Shaping a nanobody against an AraC/XylS-type helix-turn-helix protein

The target, an HTH araC/xylS-type domain-containing protein from Spirochaetota: MEYWVGFKGAHFELLRERGFLNPQQPFVEIGLQNDILDLYSEILEEVRDQKPLYQIVASAKILSLIAEINACARRRAQTSHAAQIVESAKFIMAEKIYGDIDISSIASQLGISVSRLNEIFKTYTSMTPYQYYIHIKIHAAKNLLEQGDLSVKEVAYRLGFEDQYHFSRLFKQKTGIAPSQWRAFMYE

The starting binder, a nanobody of 117 residues: QVQLQESGGGLVQPGGSLRLSCAASGSISIINDMGWYRQAPGKQREPVAISLSSGRTGYAEPVKGRFTISRDNAQNKVYLQMNSLKPEDTAVYYCWLNYVGRFDPSWGQGTQVTVSS

Predicted starting complex, target first:
Amino acid sequence: MEYWVGFKGAHFELLRERGFLNPQQPFVEIGLQNDILDLYSEILEEVRDQKPLYQIVASAKILSLIAEINACARRRAQTSHAAQIVESAKFIMAEKIYGDIDISSIASQLGISVSRLNEIFKTYTSMTPYQYYIHIKIHAAKNLLEQGDLSVKEVAYRLGFEDQYHFSRLFKQKTGIAPSQWRAFMYE
Amino acid sequence: QVQLQESGGGLVQPGGSLRLSCAASGSISIINDMGWYRQAPGKQREPVAISLSSGRTGYAEPVKGRFTISRDNAQNKVYLQMNSLKPEDTAVYYCWLNYVGRFDPSWGQGTQVTVSS
Repeated sequence: MEYWVGFKGAHFELLRERGFLNPQQPFVEIGLQNDILDLYSEILEEVRDQKPLYQIVASAKILSLIAEINACARRRAQTSHAAQIVESAKFIMAEKIYGDIDISSIASQLGISVSRLNEIFKTYTSMTPYQYYIHIKIHAAKNLLEQGDLSVKEVAYRLGFEDQYHFSRLFKQKTGIAPSQWRAFMYE
Repeated sequence: QVQLQESGGGLVQPGGSLRLSCAASGSISIINDMGWYRQAPGKQREPVAISLSSGRTGYAEPVKGRFTISRDNAQNKVYLQMNSLKPEDTAVYYCWLNYVGRFDPSWGQGTQVTVSS
């Protein structure tokens, strides 16, 4: 038995950017969850009944459905010791996004060896901790560049890069477009 | 491993149109950005268009309004519709793909586009 709902819009894209919709992990095992089934049934009732503004109400319920699925999946993943360590490492990296990190310090803070941190982080994210840190910095860089207030050098400095040319090379490697070109390339 | 194959290049007169296609095969994550680069004779490879996994698109200034990038996520294909072609659009066009699980992006072999009277 499969239950289907389709969605689109800027709010859902923000959820994807924040990791709540993750196509690298398109399947989650959450078991039988009556709360989620009830939300799905409520969405179907809204679409069937088509009372005034039903599309807005259904959209809000779809956002709630996505949130509940993620909350359930996260609770089940957090019973795994390794998964909890990976999520803690991601949090530490996100808090230091405008600075720098020391992988040895993160591993020590989490009570494991660097070798173990690298292993489980790669297992759960398909990246080393350093690669993940660069990944989130590049996402932040896109937003800073599009805001238009900062030069490429200023964006690199704010994100903790010592060398603007190293930042530019990594940004181009990850996005295909030099940071100096990004603002004009994505301008609408 | 991901392999990219471009098609749709050729010879066209100024003002004409071409549609480039790029098919991605192999083990591909659903989250990916895809795009097009070009390299004119004697020049460095430059970006042309990008389609982010989010659905956002971006274009180089010389091609805005003339070129349109689109993608088919179900088939892992990206397209470049090229209208109002000019002689300065003559280049080898390369498909490009970047996805989670790889640090470096993948490149196609390129397809020649020639715009001449």

The site is mostly helical. It includes target Q131, K142 and E146, and a stretch running from Q173 through the G176–I177 loop to a hydrophobic patch at W182, F185 and M186. Numbering is sequential along each chain and follows no antibody scheme. Every structure and binding verdict here comes from computation, not measurement.

At the start, the binder covers that patch with framework P47 and A60 and with I50 and L52 of CDR2, its second binding loop. Binder R56 forms a salt bridge with target E146, while CDR3 lies against target Q131 and Q173 to G176. Each design is made from the best so far, the incumbent, and substitutions always refer to the binder.

Design 1 makes N32D in CDR1 and P105L in CDR3, and predicted binding rises. Position 32, previously without a steady contact, now grazes target H135. The leucine extends the proline's light contact with target Q173 to K174 and G176. The pose also shifts: binder I50 meets target W182, binder V100 meets target H135, and the backbone of binder R102 hydrogen-bonds to target K174. Removing a rigid proline may let CDR3 settle, but neither substitution is tested alone. Both are carried forward.

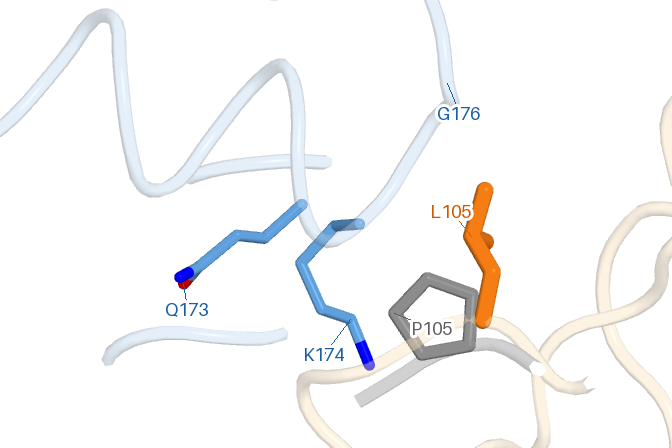
P105L, with the old side chain in gray, the new one in orange, and target Q173, K174 and G176 in blue. Throughout, dashed lines are the polar contacts of just the one model drawn; some don't hold up in repeat predictions, and the text doesn't count them.

Design 2 introduces D33Q in CDR1 and Y59I in CDR2. Predicted affinity worsens. Binder D33 has a salt bridge with target K142, which glutamine replaces with hydrogen bonds to K142 and the T175 backbone. Position 59 keeps its backbone bond to target F185, while binder L52 and V100 lose their packing against target W182 and H135, respectively. The lost charge pair is a plausible cost, though Y59I may contribute. The incumbent stays.

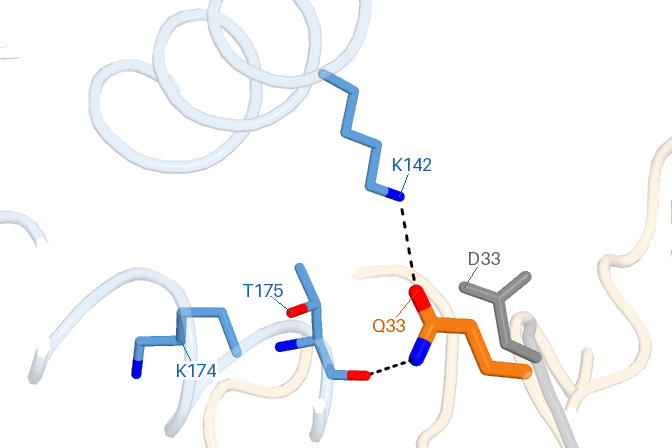
D33Q beside target K142, K174 and T175, with the old binder laid onto the new pose.

Design 3, with R56Y in CDR2 and V100I in CDR3, is predicted to be a far worse binder. In the incumbent, R56 pairs with target E146 and rests on M186, and binder V100 lies against target M127 and H135. The variant cannot be placed reliably, so its contacts are unknown. Tyrosine lacks the charge for a salt bridge and isoleucine may crowd its neighbours, but both explanations are inferences.

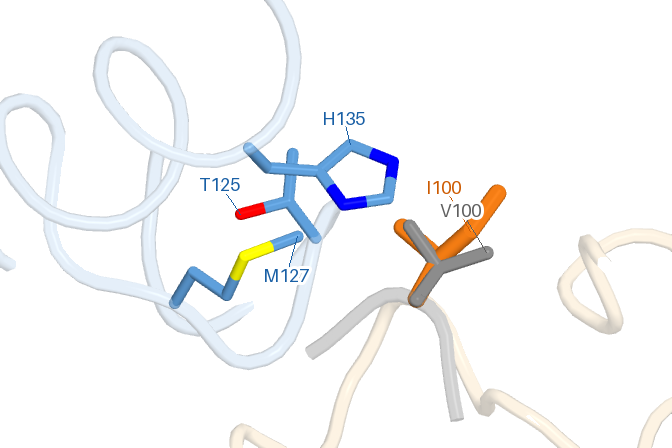
V100I with target T125, M127 and H135.

Design 4 combines S54D in CDR2 with G101S and R102K in CDR3, and according to the prediction it binds better than the incumbent. Where glycine only brushes target T125 to M127, serine makes a backbone hydrogen bond to target Q131. Lysine preserves the backbone bond from position 102 to target K174, and position 54 has no steady contact either way. Binder R56 gives up its packing on target M186. Serine, being less flexible than glycine, may steady the loop, although the credit cannot be divided. All three substitutions join the incumbent.

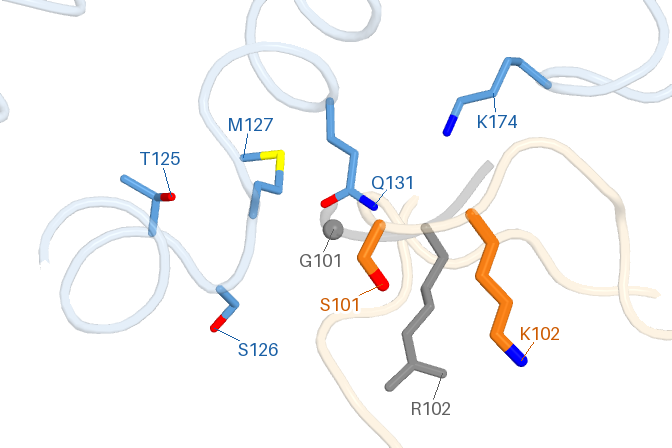
G101S and R102K with target T125, S126, M127, Q131 and K174.

In design 5, I30Y in CDR1, Y59D and L105I are expected to leave the binder holding the target less tightly. Binder I30 packs against target S126, which the tyrosine only skims. Position 59 again retains its backbone bond to target F185, and position 105 trades a faint contact with target K174 for one with K172. Weaker packing, or an acid placed near the hydrophobic patch, could account for the decline. None is kept.

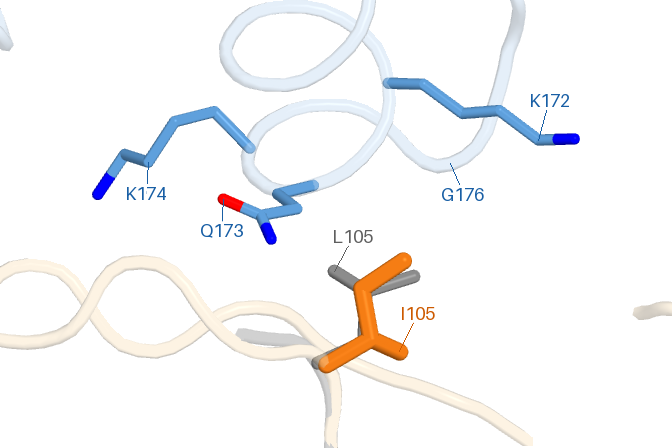
L105I with target K172, Q173, K174 and G176.

Design 6 applies F103I and D104E to CDR3 and yields a binder predicted to match the incumbent. The phenylalanine sits against target Y130, I134 and L170, whereas isoleucine just reaches target Q173 and K174. Either acid at 104 lightly touches target Q173. The aromatic packing therefore looks dispensable, unless D104E offsets its loss. The incumbent is unchanged.

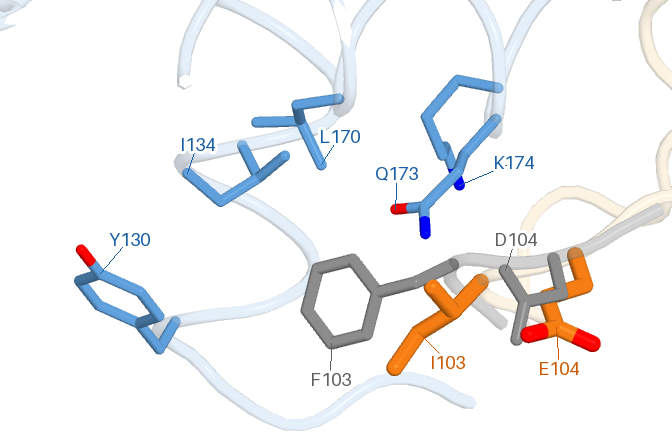
F103I and D104E with target Y130, I134, L170, Q173 and K174.

Given G58I and Y59I in CDR2, the computed binding of design 7 drops sharply. In the incumbent, G58 lies just within reach of target F185 and M186, next to the backbone bond made by binder Y59. No trustworthy pose emerges for the variant. Y59I preserves that bond in design 2, so suspicion falls on position 58, where there may be no room for a branched side chain.

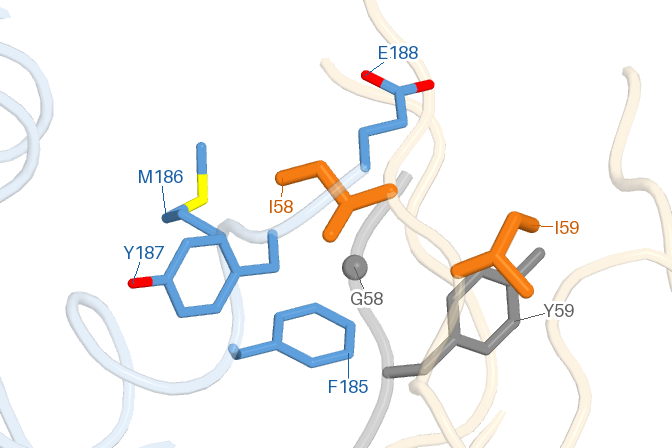
G58I and Y59I with target F185, M186, Y187 and E188.

Design 8 carries R56V and F103V. Modelled affinity worsens. Valine at 56 loses the salt bridge to target E146 and merely grazes M186. Valine at 103 leaves target Y130, I134 and L170 for Q173. Binder I50 gains packing on target M186, but binder S101 loses its bond to target Q131. Since design 6 tolerates a smaller residue at 103, the missing salt bridge is the likelier cause.

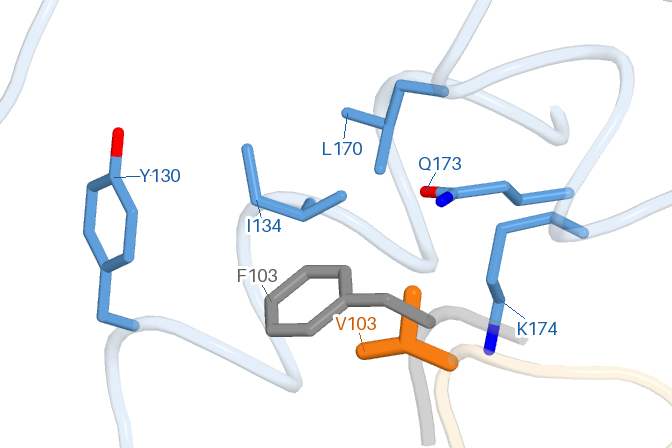
F103V with target Y130, I134, L170, Q173 and K174.

Design 9, with Y99E and S101P in CDR3, is a worse binder by prediction. The backbone of Y99 bonds to target K174, while the glutamate finds no lasting partner. Proline, which has no amide hydrogen and restricts the backbone, loses the serine's bond to target Q131 and makes only glancing contacts. Binder F103 also comes off target I134. A distorted loop around 101 is a reasonable reading, though the two substitutions are not separated.

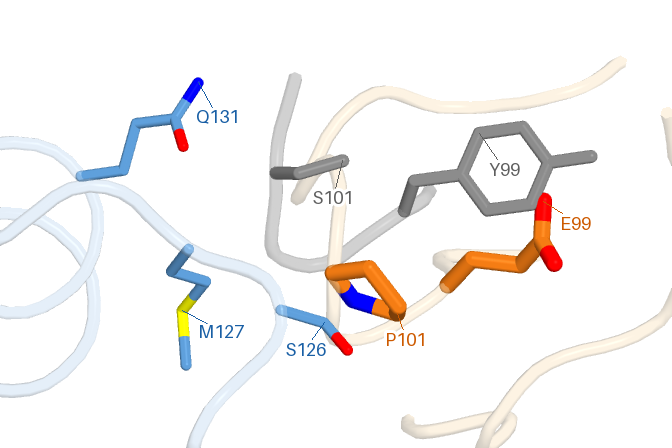
S101P and Y99E with target S126, M127 and Q131.

Design 10 puts N98V, S101Y and K102D into CDR3, and the prediction has it binding far worse than the incumbent. Valine cannot reproduce the asparagine's hydrogen bond to the target K174 backbone and rests on T175 instead. The backbone bonds from 101 to target Q131 and from 102 to target K174 disappear too. The pose shifts, and binder F103 leaves target I134 and L170. Together these hydrogen bonds appear to hold CDR3 in register.

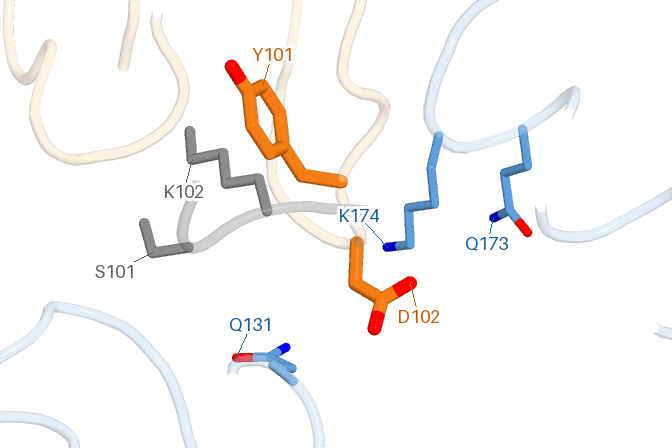
S101Y and K102D with target Q131, Q173 and K174, the old binder laid onto the new pose.

In design 11, I50G and G58N in CDR2 are expected to leave the binder gripping far less tightly. Binder I50 normally nestles against target I177, W182 and F185, with binder G58 at the edge of the same patch. The variant has no dependable placement. Glycine at 50 presumably empties the hydrophobic contact, while asparagine at 58 may crowd the target, and either could be enough.

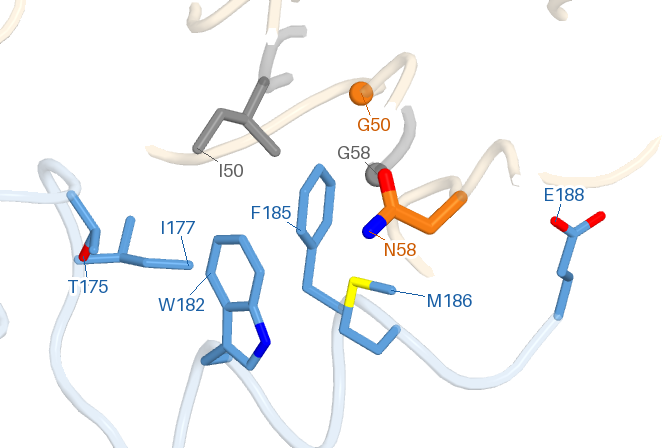
I50G and G58N with target I177, W182, F185 and M186.

Design 12 applies R56I and Y59I and yields a far looser binder in the model. Isoleucine at 56 stays close to target E146 and M186 but cannot form the salt bridge. The backbone bond from 59 to target F185 survives, while that from binder S101 to target Q131 goes. Binder F103 and D104 gain contacts with target Q173, evidently without compensating. The result again suggests that charge matters at 56, and the tyrosine at 59 may offer more than its backbone.

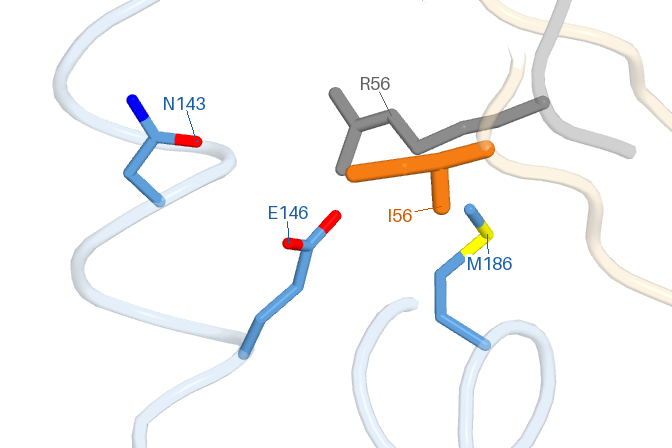
R56I with target N143, E146 and M186.

With D32N, D33N and F103I, the predicted binding of design 13 falls steeply. Position 32 has only slight contacts before and after, but position 33 exchanges its salt bridge with target K142 for a hydrogen bond to the K174 backbone. Position 103 moves from its hydrophobic partners to target Q173. Binder I50 loses target I177 and binder S101 loses its bond to target Q131, despite new packing on target G176 and S126. As F103I is tolerated in design 6, neutralizing the CDR1 acids is the more probable cause.

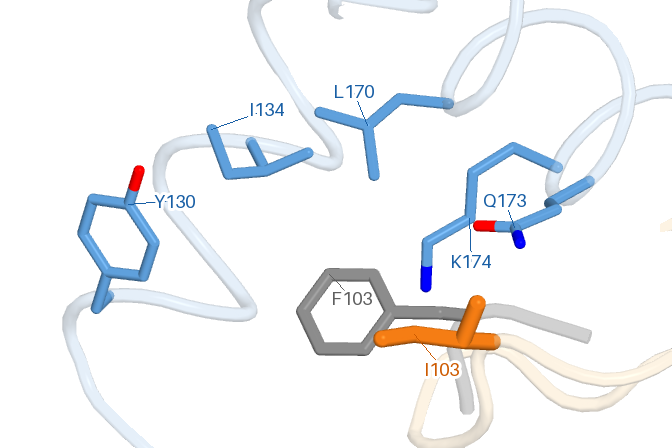
F103I with target Y130, I134, L170, Q173 and K174.

Design 14 introduces R56W, G58F and L105E. Computed affinity worsens greatly. The substitutions remove the partner of target E146, put a ring where glycine approaches target F185 and M186, and add a charge where leucine skims target Q173, K174 and G176. The pose is too uncertain to show new contacts, but a lost salt bridge and crowding at 58 would both agree with earlier designs.

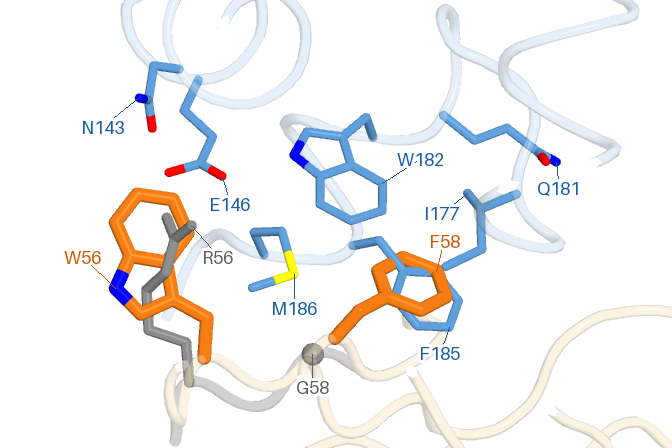
R56W and G58F with target E146, W182, F185 and M186, the variant laid onto the earlier design's pose.

Design 15, with Y99D and D104E, is predicted to be a far better binder. Position 99 loses its backbone bond to target K174 and has no steady contact, and position 104 still only brushes target Q173. Binder L105 now packs against target K174, while binder F103 loses target I134. These contacts do not explain so large a gain. Nor does charge alone, since Y99E belongs to a worse design, and D104E has already appeared in a neutral one. Both substitutions are kept.

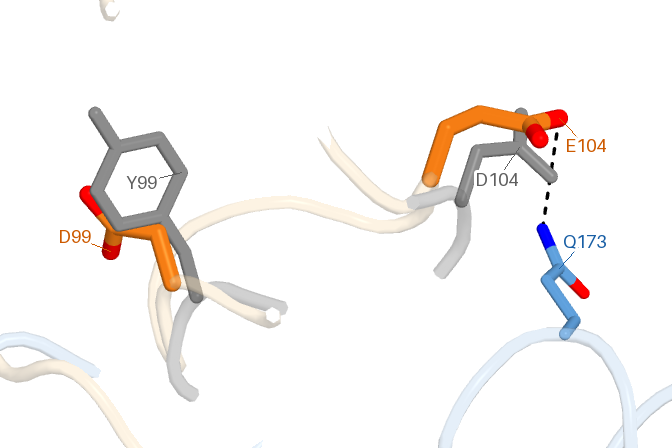
D104E and Y99D with target Q173.

Design 15 is the overall best, predicted to bind far better than the start, and its modelled interface is confident. It carries N32D, S54D, Y99D, G101S, R102K, D104E and P105L.

Its sequence: QVQLQESGGGLVQPGGSLRLSCAASGSISIIDDMGWYRQAPGKQREPVAISLSDGRTGYAEPVKGRFTISRDNAQNKVYLQMNSLKPEDTAVYYCWLNDVSKFELSWGQGTQVTVSS

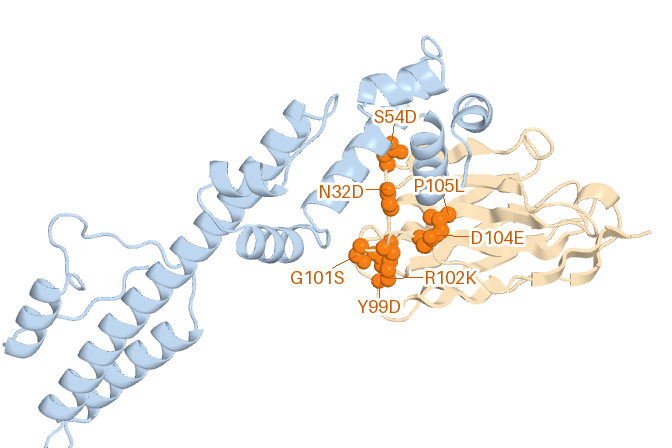
The whole final complex, with the target in pale blue, the binder in pale orange and the side chains that differ from the start as orange spheres.

The predictions favor a binder that covers target I177, W182, F185 and M186 with nonpolar side chains, here P47, I50, L52 and A60. They also favor an acid at binder 33 for target K142 and arginine at binder 56 for target E146. Binder Y37, Y59 and K64 add hydrogen bonds to the target backbone.

In CDR3, they favor asparagine at 98 and a loop whose backbone reaches target Q131 and K174 from S101 and K102, with leucine at 105 packing alongside. Aspartate at 99 and glutamate at 104 are supported as a pair, and position 103 seems more forgiving. The changes to avoid, each seen only in combination with others, are neutralizing either salt bridge, stripping the side chain from I50, enlarging G58, replacing Y59, and putting proline or tyrosine at 101.